Editing a minibinder against 5-carboxymethyl-2-hydroxymuconate isomerase

The target was 5-carboxymethyl-2-hydroxymuconate isomerase from an Armatimonadota bacterium.

Target sequence: MPHVVLEVTDNLPEAAEVGPLLAELAKAIGGIESVDPKAVKVYANVRQHWAMGQGASPGFCHLTICVLSGRPLELRRQMADRLYSVLRSHFSRSLASGLASSTLEVREMDAQTYRKG

Starting binder sequence: NTPEELEAEEQELKKMLQKLFFLDHQMKKESPGADTPEMRLVAAMIARLEARLEEVEAEKAAQ

The predicted pose of the binder on its target:
Amino acid sequence: MPHVVLEVTDNLPEAAEVGPLLAELAKAIGGIESVDPKAVKVYANVRQHWAMGQGASPGFCHLTICVLSGRPLELRRQMADRLYSVLRSHFSRSLASGLASSTLEVREMDAQTYRKG
Amino acid sequence: NTPEELEAEEQELKKMLQKLFFLDHQMKKESPGADTPEMRLVAAMIARLEARLEEVEAEKAAQ
């Protein structure tokens, strides 16, 4: 069911304590219609090696929300908006200073190839 | 202050903060868990600049 993956560069002050963010993301996605809270998984990659394009911020934070296909677009937008708000609140110092940029994407997984146990 | 002056100050504050965050990050990597006078000075400078950036952004919003 939902897999929520945080990618963040370790140069951000907020990256030192991702645990509270992961818990808040799990609560947020678990509260959305049709999501079974017991199926939610949220995890982070704190990157020690990265490169940014010319003119970009020195770091980034990115969320990927992976859900099974079949949910209407409006529900997927709600997921994006809700979790993006959480992401931006957590990284507010990095965002305000221009140290980081933030992005988020909802991806649909093919139910015919998804396996769970 | 004019909108142009506020924008210029905001960009300068962001540049300074980015450099200080880089320095802070490097210091913490080199001495994990340390709390040196230099680390405290950098943290204080960051806090002061963050406070000023908030003031500048609030003034911009009021225009």
């Amino acid at each position: 069911m939902p897999h929520v993956v945080l990618e963040v560069t370790d140069n951000l002050p907020e990256a030192a304590e991702v645990g509270p963010l992961l818990a808040e993301l799990a609560k947020a996605i678990g509260g959305i219609e049709s999501v079974d809270p017991k199926a939610v998984k949220v995890y982070a990659n704190v990157r020690q090696h990265w490169a940014m394009g010319q003119g970009a911020s020195p770091g980034f934070c990115h969320l990927t929300i992976c859900v099974l296909s079949g949910r209407p677009l409006e529900l997927r937008r709600q997921m994006a908006d809700r979790l993006y708000s959480v992401l931006r609140s957590h990284f507010s110092r990095s965002l305000a200073s221009g140290l980081a940029s933030s992005t988020l994407e909802v991806r649909e997984m093919d139910a015919q190839t998804y396996r769970k146990g | 202050n004019t909108p142009e002056e506020l924008e210029a100050e905001e960009q300068e504050l962001k540049k300074m903060l980015q450099k200080l965050f880089f320095l802070d990050h490097q210091m913490k990597k080199e001495s994990p868990g340390a709390d040196t006078p230099e680390m405290r000075l950098v943290a204080a400078m960051i806090a002061r600049l963050e406070a000023r950036l908030e003031e500048v952004e609030a003034e911009k919003a009021a225009q």

All structures and outcomes here were predicted by a model rather than measured, and real binding may differ.

Trial 1 made the edit H25Y in the starting design, which served as the first template, the best design so far. H25, in the binder's first helix, formed hydrogen bonds with target D10, including its backbone, and rested against D10 and N11. The variant was a far poorer predicted binder. It could not be placed reliably on the target. Histidine has a compact ring whose nitrogens can donate or accept hydrogen bonds, and the longer tyrosine probably could not bring its hydroxyl to the same partners.

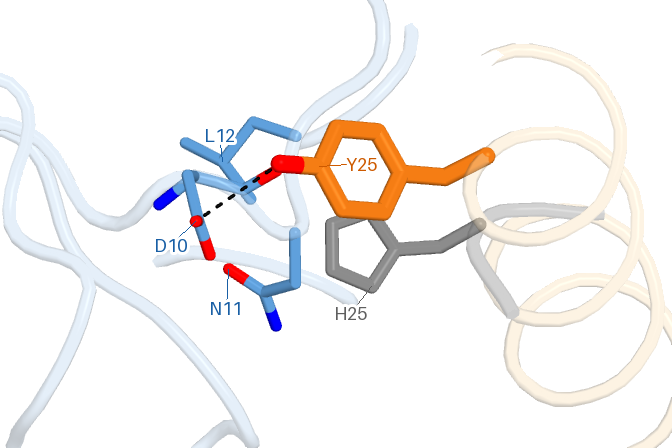
H25Y is shown with target D10, N11 and L12, with the old side chain in gray, the new one in orange and target residues in blue. The close-ups each come from a single predicted structure, whose polar contacts are dashed; the text counts only contacts that most of the models share.

Trial 2 combined K14R and E50L. Binder K14, in the first helix, lay against target S97, while E50, in the second helix, formed a salt bridge with target R93. The predicted effect was strongly negative, and no dependable binding arrangement emerged. Arginine preserved the charge at position 14, whereas leucine removed the charge that paired with R93. The lost salt bridge was thus a plausible cause, although the two edits were not separated.

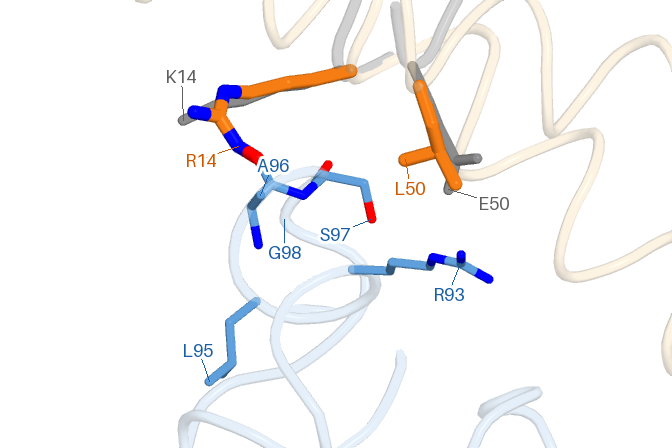
K14R and E50L are shown with target R93 and L95 through G98.

Trial 3 paired K14R with H25F, changing the binder lysine beside target S97 and the histidine bonded to target D10. This too was a much poorer predicted binder, with an uncertain position on the target. Phenylalanine has no side-chain hydrogen bonding groups. Together with H25Y, the result suggested that an aromatic ring alone was not enough at position 25, though K14R may have shared the blame.

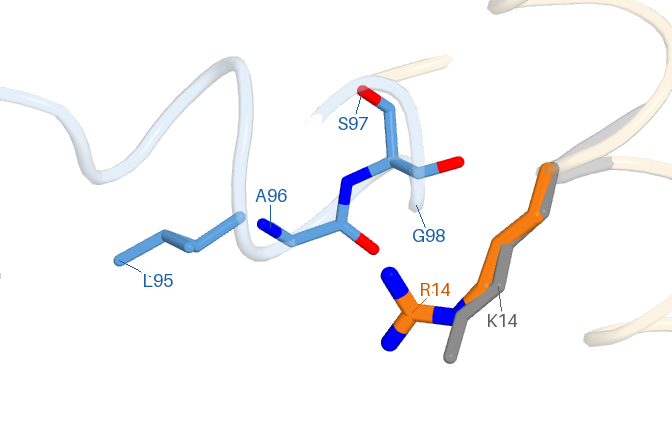
K14R is shown near target L95 through G98, with the variant laid onto the template's pose.

Trial 4 tested E50W alone, replacing the binder's salt-bridge partner for target R93. Predicted binding fell sharply, and the model found no convincing complex. Tryptophan can stack against arginine, but here its bulky, neutral ring apparently could not stand in for a carboxylate.

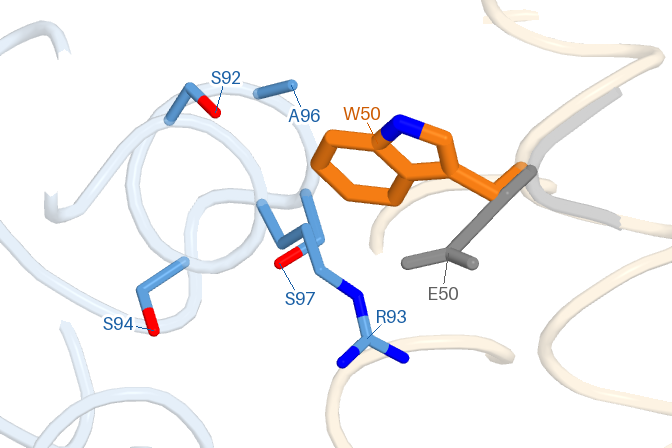
E50W is overlaid on the template's pose beside target S92, R93, S94, A96 and S97.

Trial 5 made E50K, reversing the charge of the same glutamate opposite target R93. The effect on predicted binding was large and negative. The variant had no well-defined placement. Lysine is long, flexible and polar, so the likely trouble was electrostatic: an attraction to R93 had been exchanged for a possible repulsion.

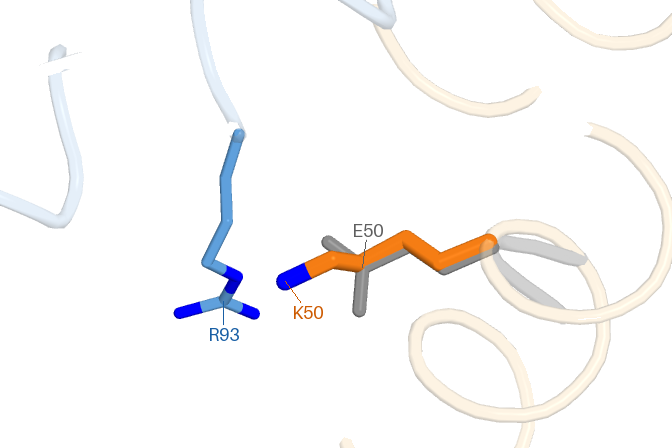
E50K is overlaid on the template's pose beside target R93.

Trial 6 introduced F21I and E50M. Binder F21, in the first helix, nestled among target P13, R93, S97 and L99, so both edited residues had touched R93. The result was a far poorer predicted binder that could not be docked with confidence. Methionine cannot form a salt bridge, and isoleucine lacks the reach and flat face of phenylalanine. Either loss could have mattered, and the starting design remained the template.

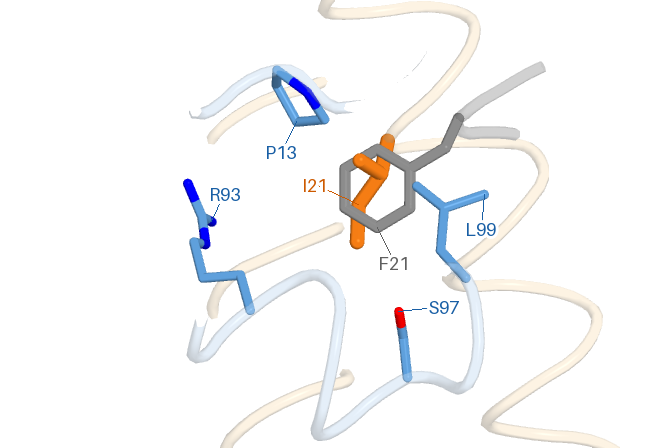
F21I is shown among target P13, R93, S97 and L99.

Trial 7 made N1P at the binder's amino terminus and E54A in its second helix. Neither original residue had a consistent contact with the target. The predicted effect was positive, and both edits entered the template. The new residues made no steady contact either, so the interface did not explain the gain. Alanine favors helices and might have steadied this glutamate-rich stretch, but its contribution could not be told apart from that of the proline.

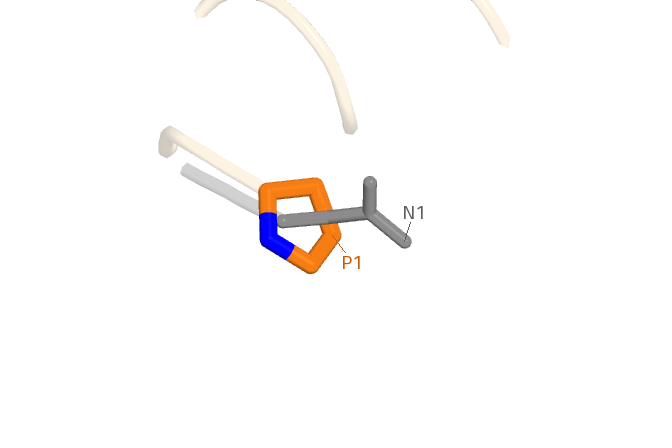
N1P is shown, with no target residue near enough to draw.

Trial 8 tested K19M, at a first-helix position that had no lasting contact with the target. The variant was a better predicted binder and became the template. M19 did not engage the target either. The gain belonged to this single edit, but its cause was unclear. Methionine suits a helix, and removing a charge near binder K15 may have eased repulsion within the binder.

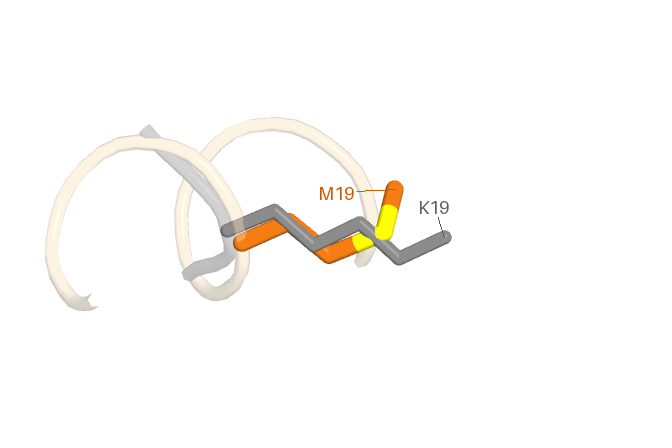
K19M is shown, with no target residue in drawing range.

Trial 9 combined F22G and E30A in the first helix with R48M and A51K in the second. None of the four old residues touched the target consistently. Predicted binding improved, and all four edits were carried forward. Their replacements also lacked steady contacts, leaving no direct explanation and no way to credit any one edit. Glycine usually destabilizes a helix, so F22G may have been merely tolerated in this company.

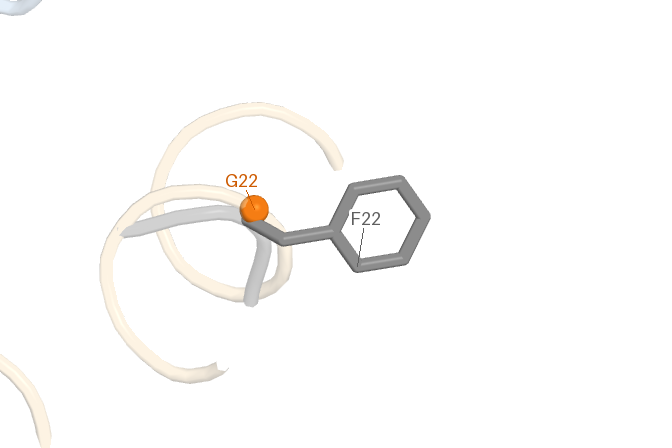
F22G is shown, with no target residue close enough to include.

Trial 10 made K14T, shortening the binder side chain that lay against target S97. The variant was a much poorer predicted binder than the template and was set aside. T14 still touched S97, but binder Q18, one helical turn away, lost its packing against target L99. Threonine branches close to the backbone and is less suited to a helix than lysine, so it may have shifted this part of the binding face.

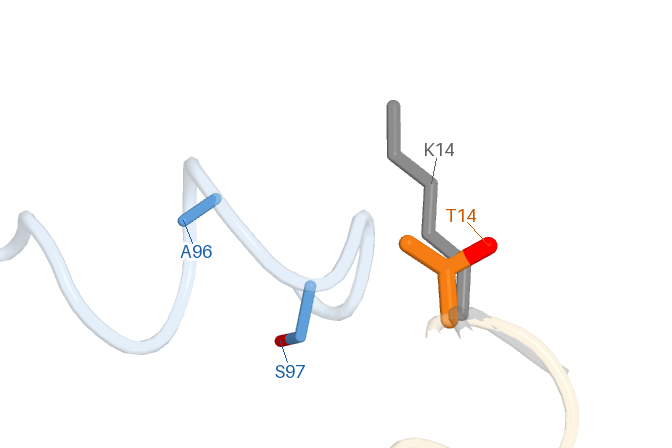
K14T is shown beside target A96 and S97.

Trial 11 tested L53F in the second helix. In the current template, binder L53 only grazed target A96 and S97. The predicted effect was strongly negative. F53 packed against A96, but binder Q18 lost its hydrogen bond to the backbone of target G98, and binder F21 lost contact with target S97. The larger ring probably acted as a wedge, gaining a local contact at the expense of those made by the first helix.

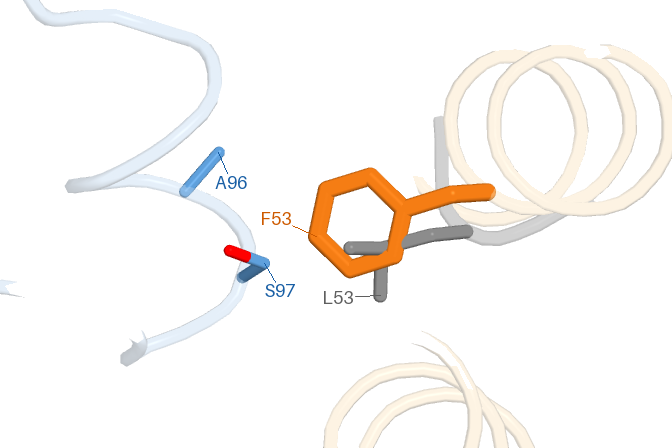
L53F is shown beside target A96 and S97.

Trial 12 brought together K14H, L17Y, Q18N and E50D. Binder K14 and L17 both leaned on target S97, and E50 paired with target R93. Binder Q18 lay along target loop residues P58, G98 and L99 and hydrogen bonded to the backbone of S97 and G98. The combination was a far poorer predicted binder, with no trustworthy placement. Q18N and E50D each kept a functional group but shortened its reach by one carbon, while the other edits put rings beside S97. Lost reach and crowding were both plausible, and the trial could not distinguish them.

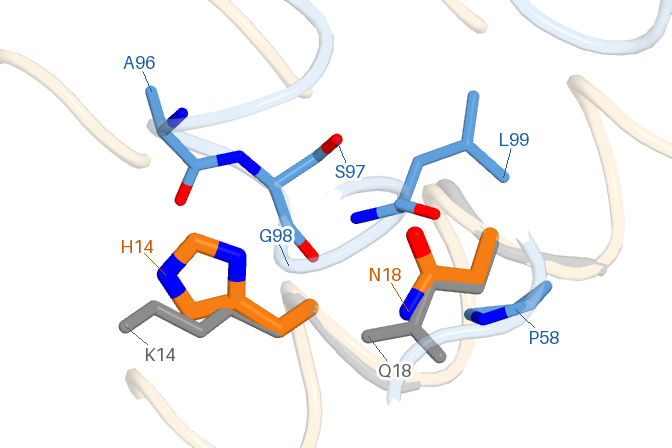
Q18N and K14H are overlaid on the template's pose near target P58 and A96 through L99.

Trial 13 paired F21I with H25Q. Binder F21 spanned target P13, R93, S97 and L99, and H25 hydrogen bonded to target D10 while touching N11. Predicted binding was much poorer. I21 kept P13 and L99 but no longer reached R93 or S97, and Q25 rested on P13 with none of the histidine's former contacts. Isoleucine seemed too short to cover the patch, and glutamine, although able to form hydrogen bonds, apparently did not reproduce the ring's geometry. How the loss divided between the edits remained unknown.

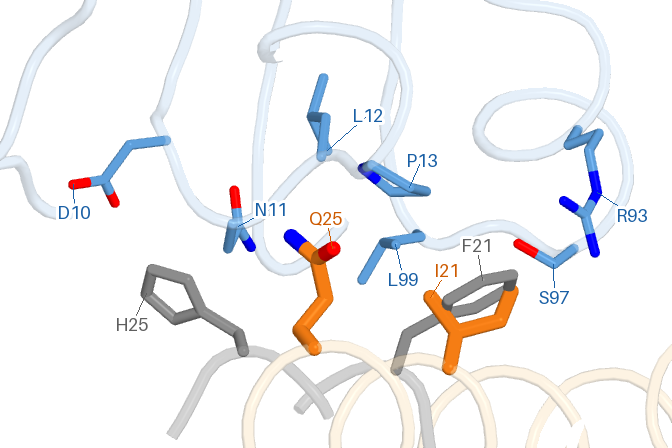
F21I and H25Q are shown with target D10 through P13, R93, S97 and L99.

Trial 14 repeated E50K on the updated template, where binder E50 still paired with target R93. Once more the predicted effect was large and negative, and the model could not settle on a bound arrangement. The gains made elsewhere evidently did not compensate for placing like charges opposite each other.

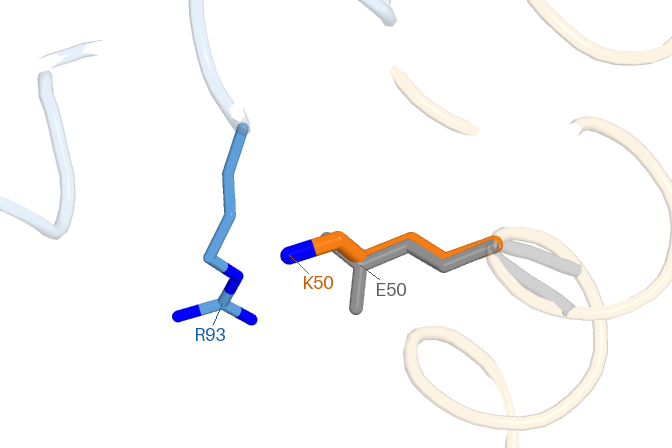
E50K is shown with target R93, with the variant laid onto the template's pose.

Trial 15 made K14W, F21Q, I46Q and E57Y. Binder K14 touched target S97, and F21 covered the patch around target P13 and L99. In the second helix, I46 brushed target R93 and E57 brushed target A96. The variant was a far poorer predicted binder, and its position on the target was unresolved. Putting a polar amide in place of the central phenylalanine was a likely liability, as was the bulk of tryptophan at position 14, but no edit was isolated.

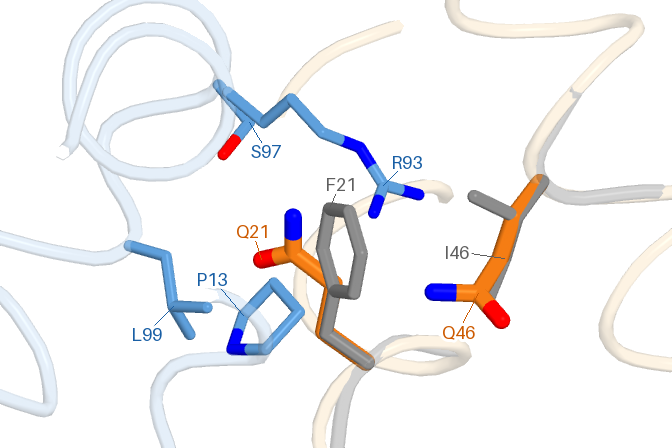
F21Q and I46Q are overlaid on the template's pose among target P13, R93, S97 and L99.

Trial 16 tested Q26A in the first helix. Although it neighbored H25, binder Q26 had no steady contact with the target. The predicted effect was roughly neutral, and the template was kept. A26 made no regular contact either, which suggested that the glutamine side chain had contributed little.

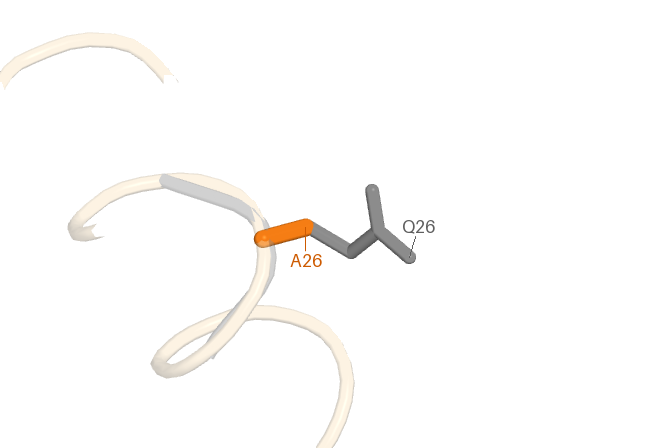
Q26A is shown, with no target residue near enough to draw.

The best design overall was the template from trial 9, which carried N1P, K19M, F22G, E30A, R48M, A51K and E54A. It was a far better predicted binder than the starting design, and its interface was modelled with confidence.

Final binder sequence: PTPEELEAEEQELKKMLQMLFGLDHQMKKASPGADTPEMRLVAAMIAMLEKRLAEVEAEKAAQ

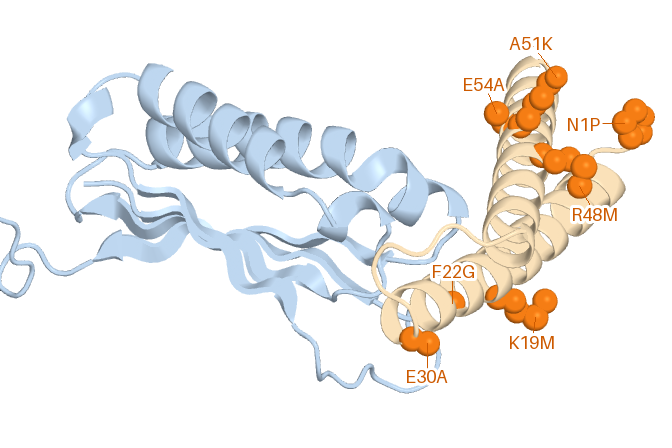
The final complex is shown with the target in pale blue, the binder in pale orange and the side chains that differ from the start as orange spheres.

Against this target, the predictions favored a stripe of binder residues along the first helix, supported by an acid on the second. Position 21 did best with a broad hydrophobic ring spanning target P13, R93, S97 and L99, and position 25 with a histidine hydrogen bonded to target D10. Glutamine at 18 reached the backbone of target S97 and G98, while lysine at 14 and leucine at 17 supplied aliphatic packing against S97. Position 50 called for glutamate opposite target R93. Single edits supported the preferences at 14, 25 and 50, whereas those at 17, 18 and 21 rested on modelled contacts and combined edits.

The predictions disfavored removing or reversing the charge at 50, exchanging the histidine at 25 for a larger aromatic, placing threonine at 14 and enlarging leucine 53 to a ring. They favored keeping the contact residues intact and varying positions without steady target contacts, where all the retained edits lay.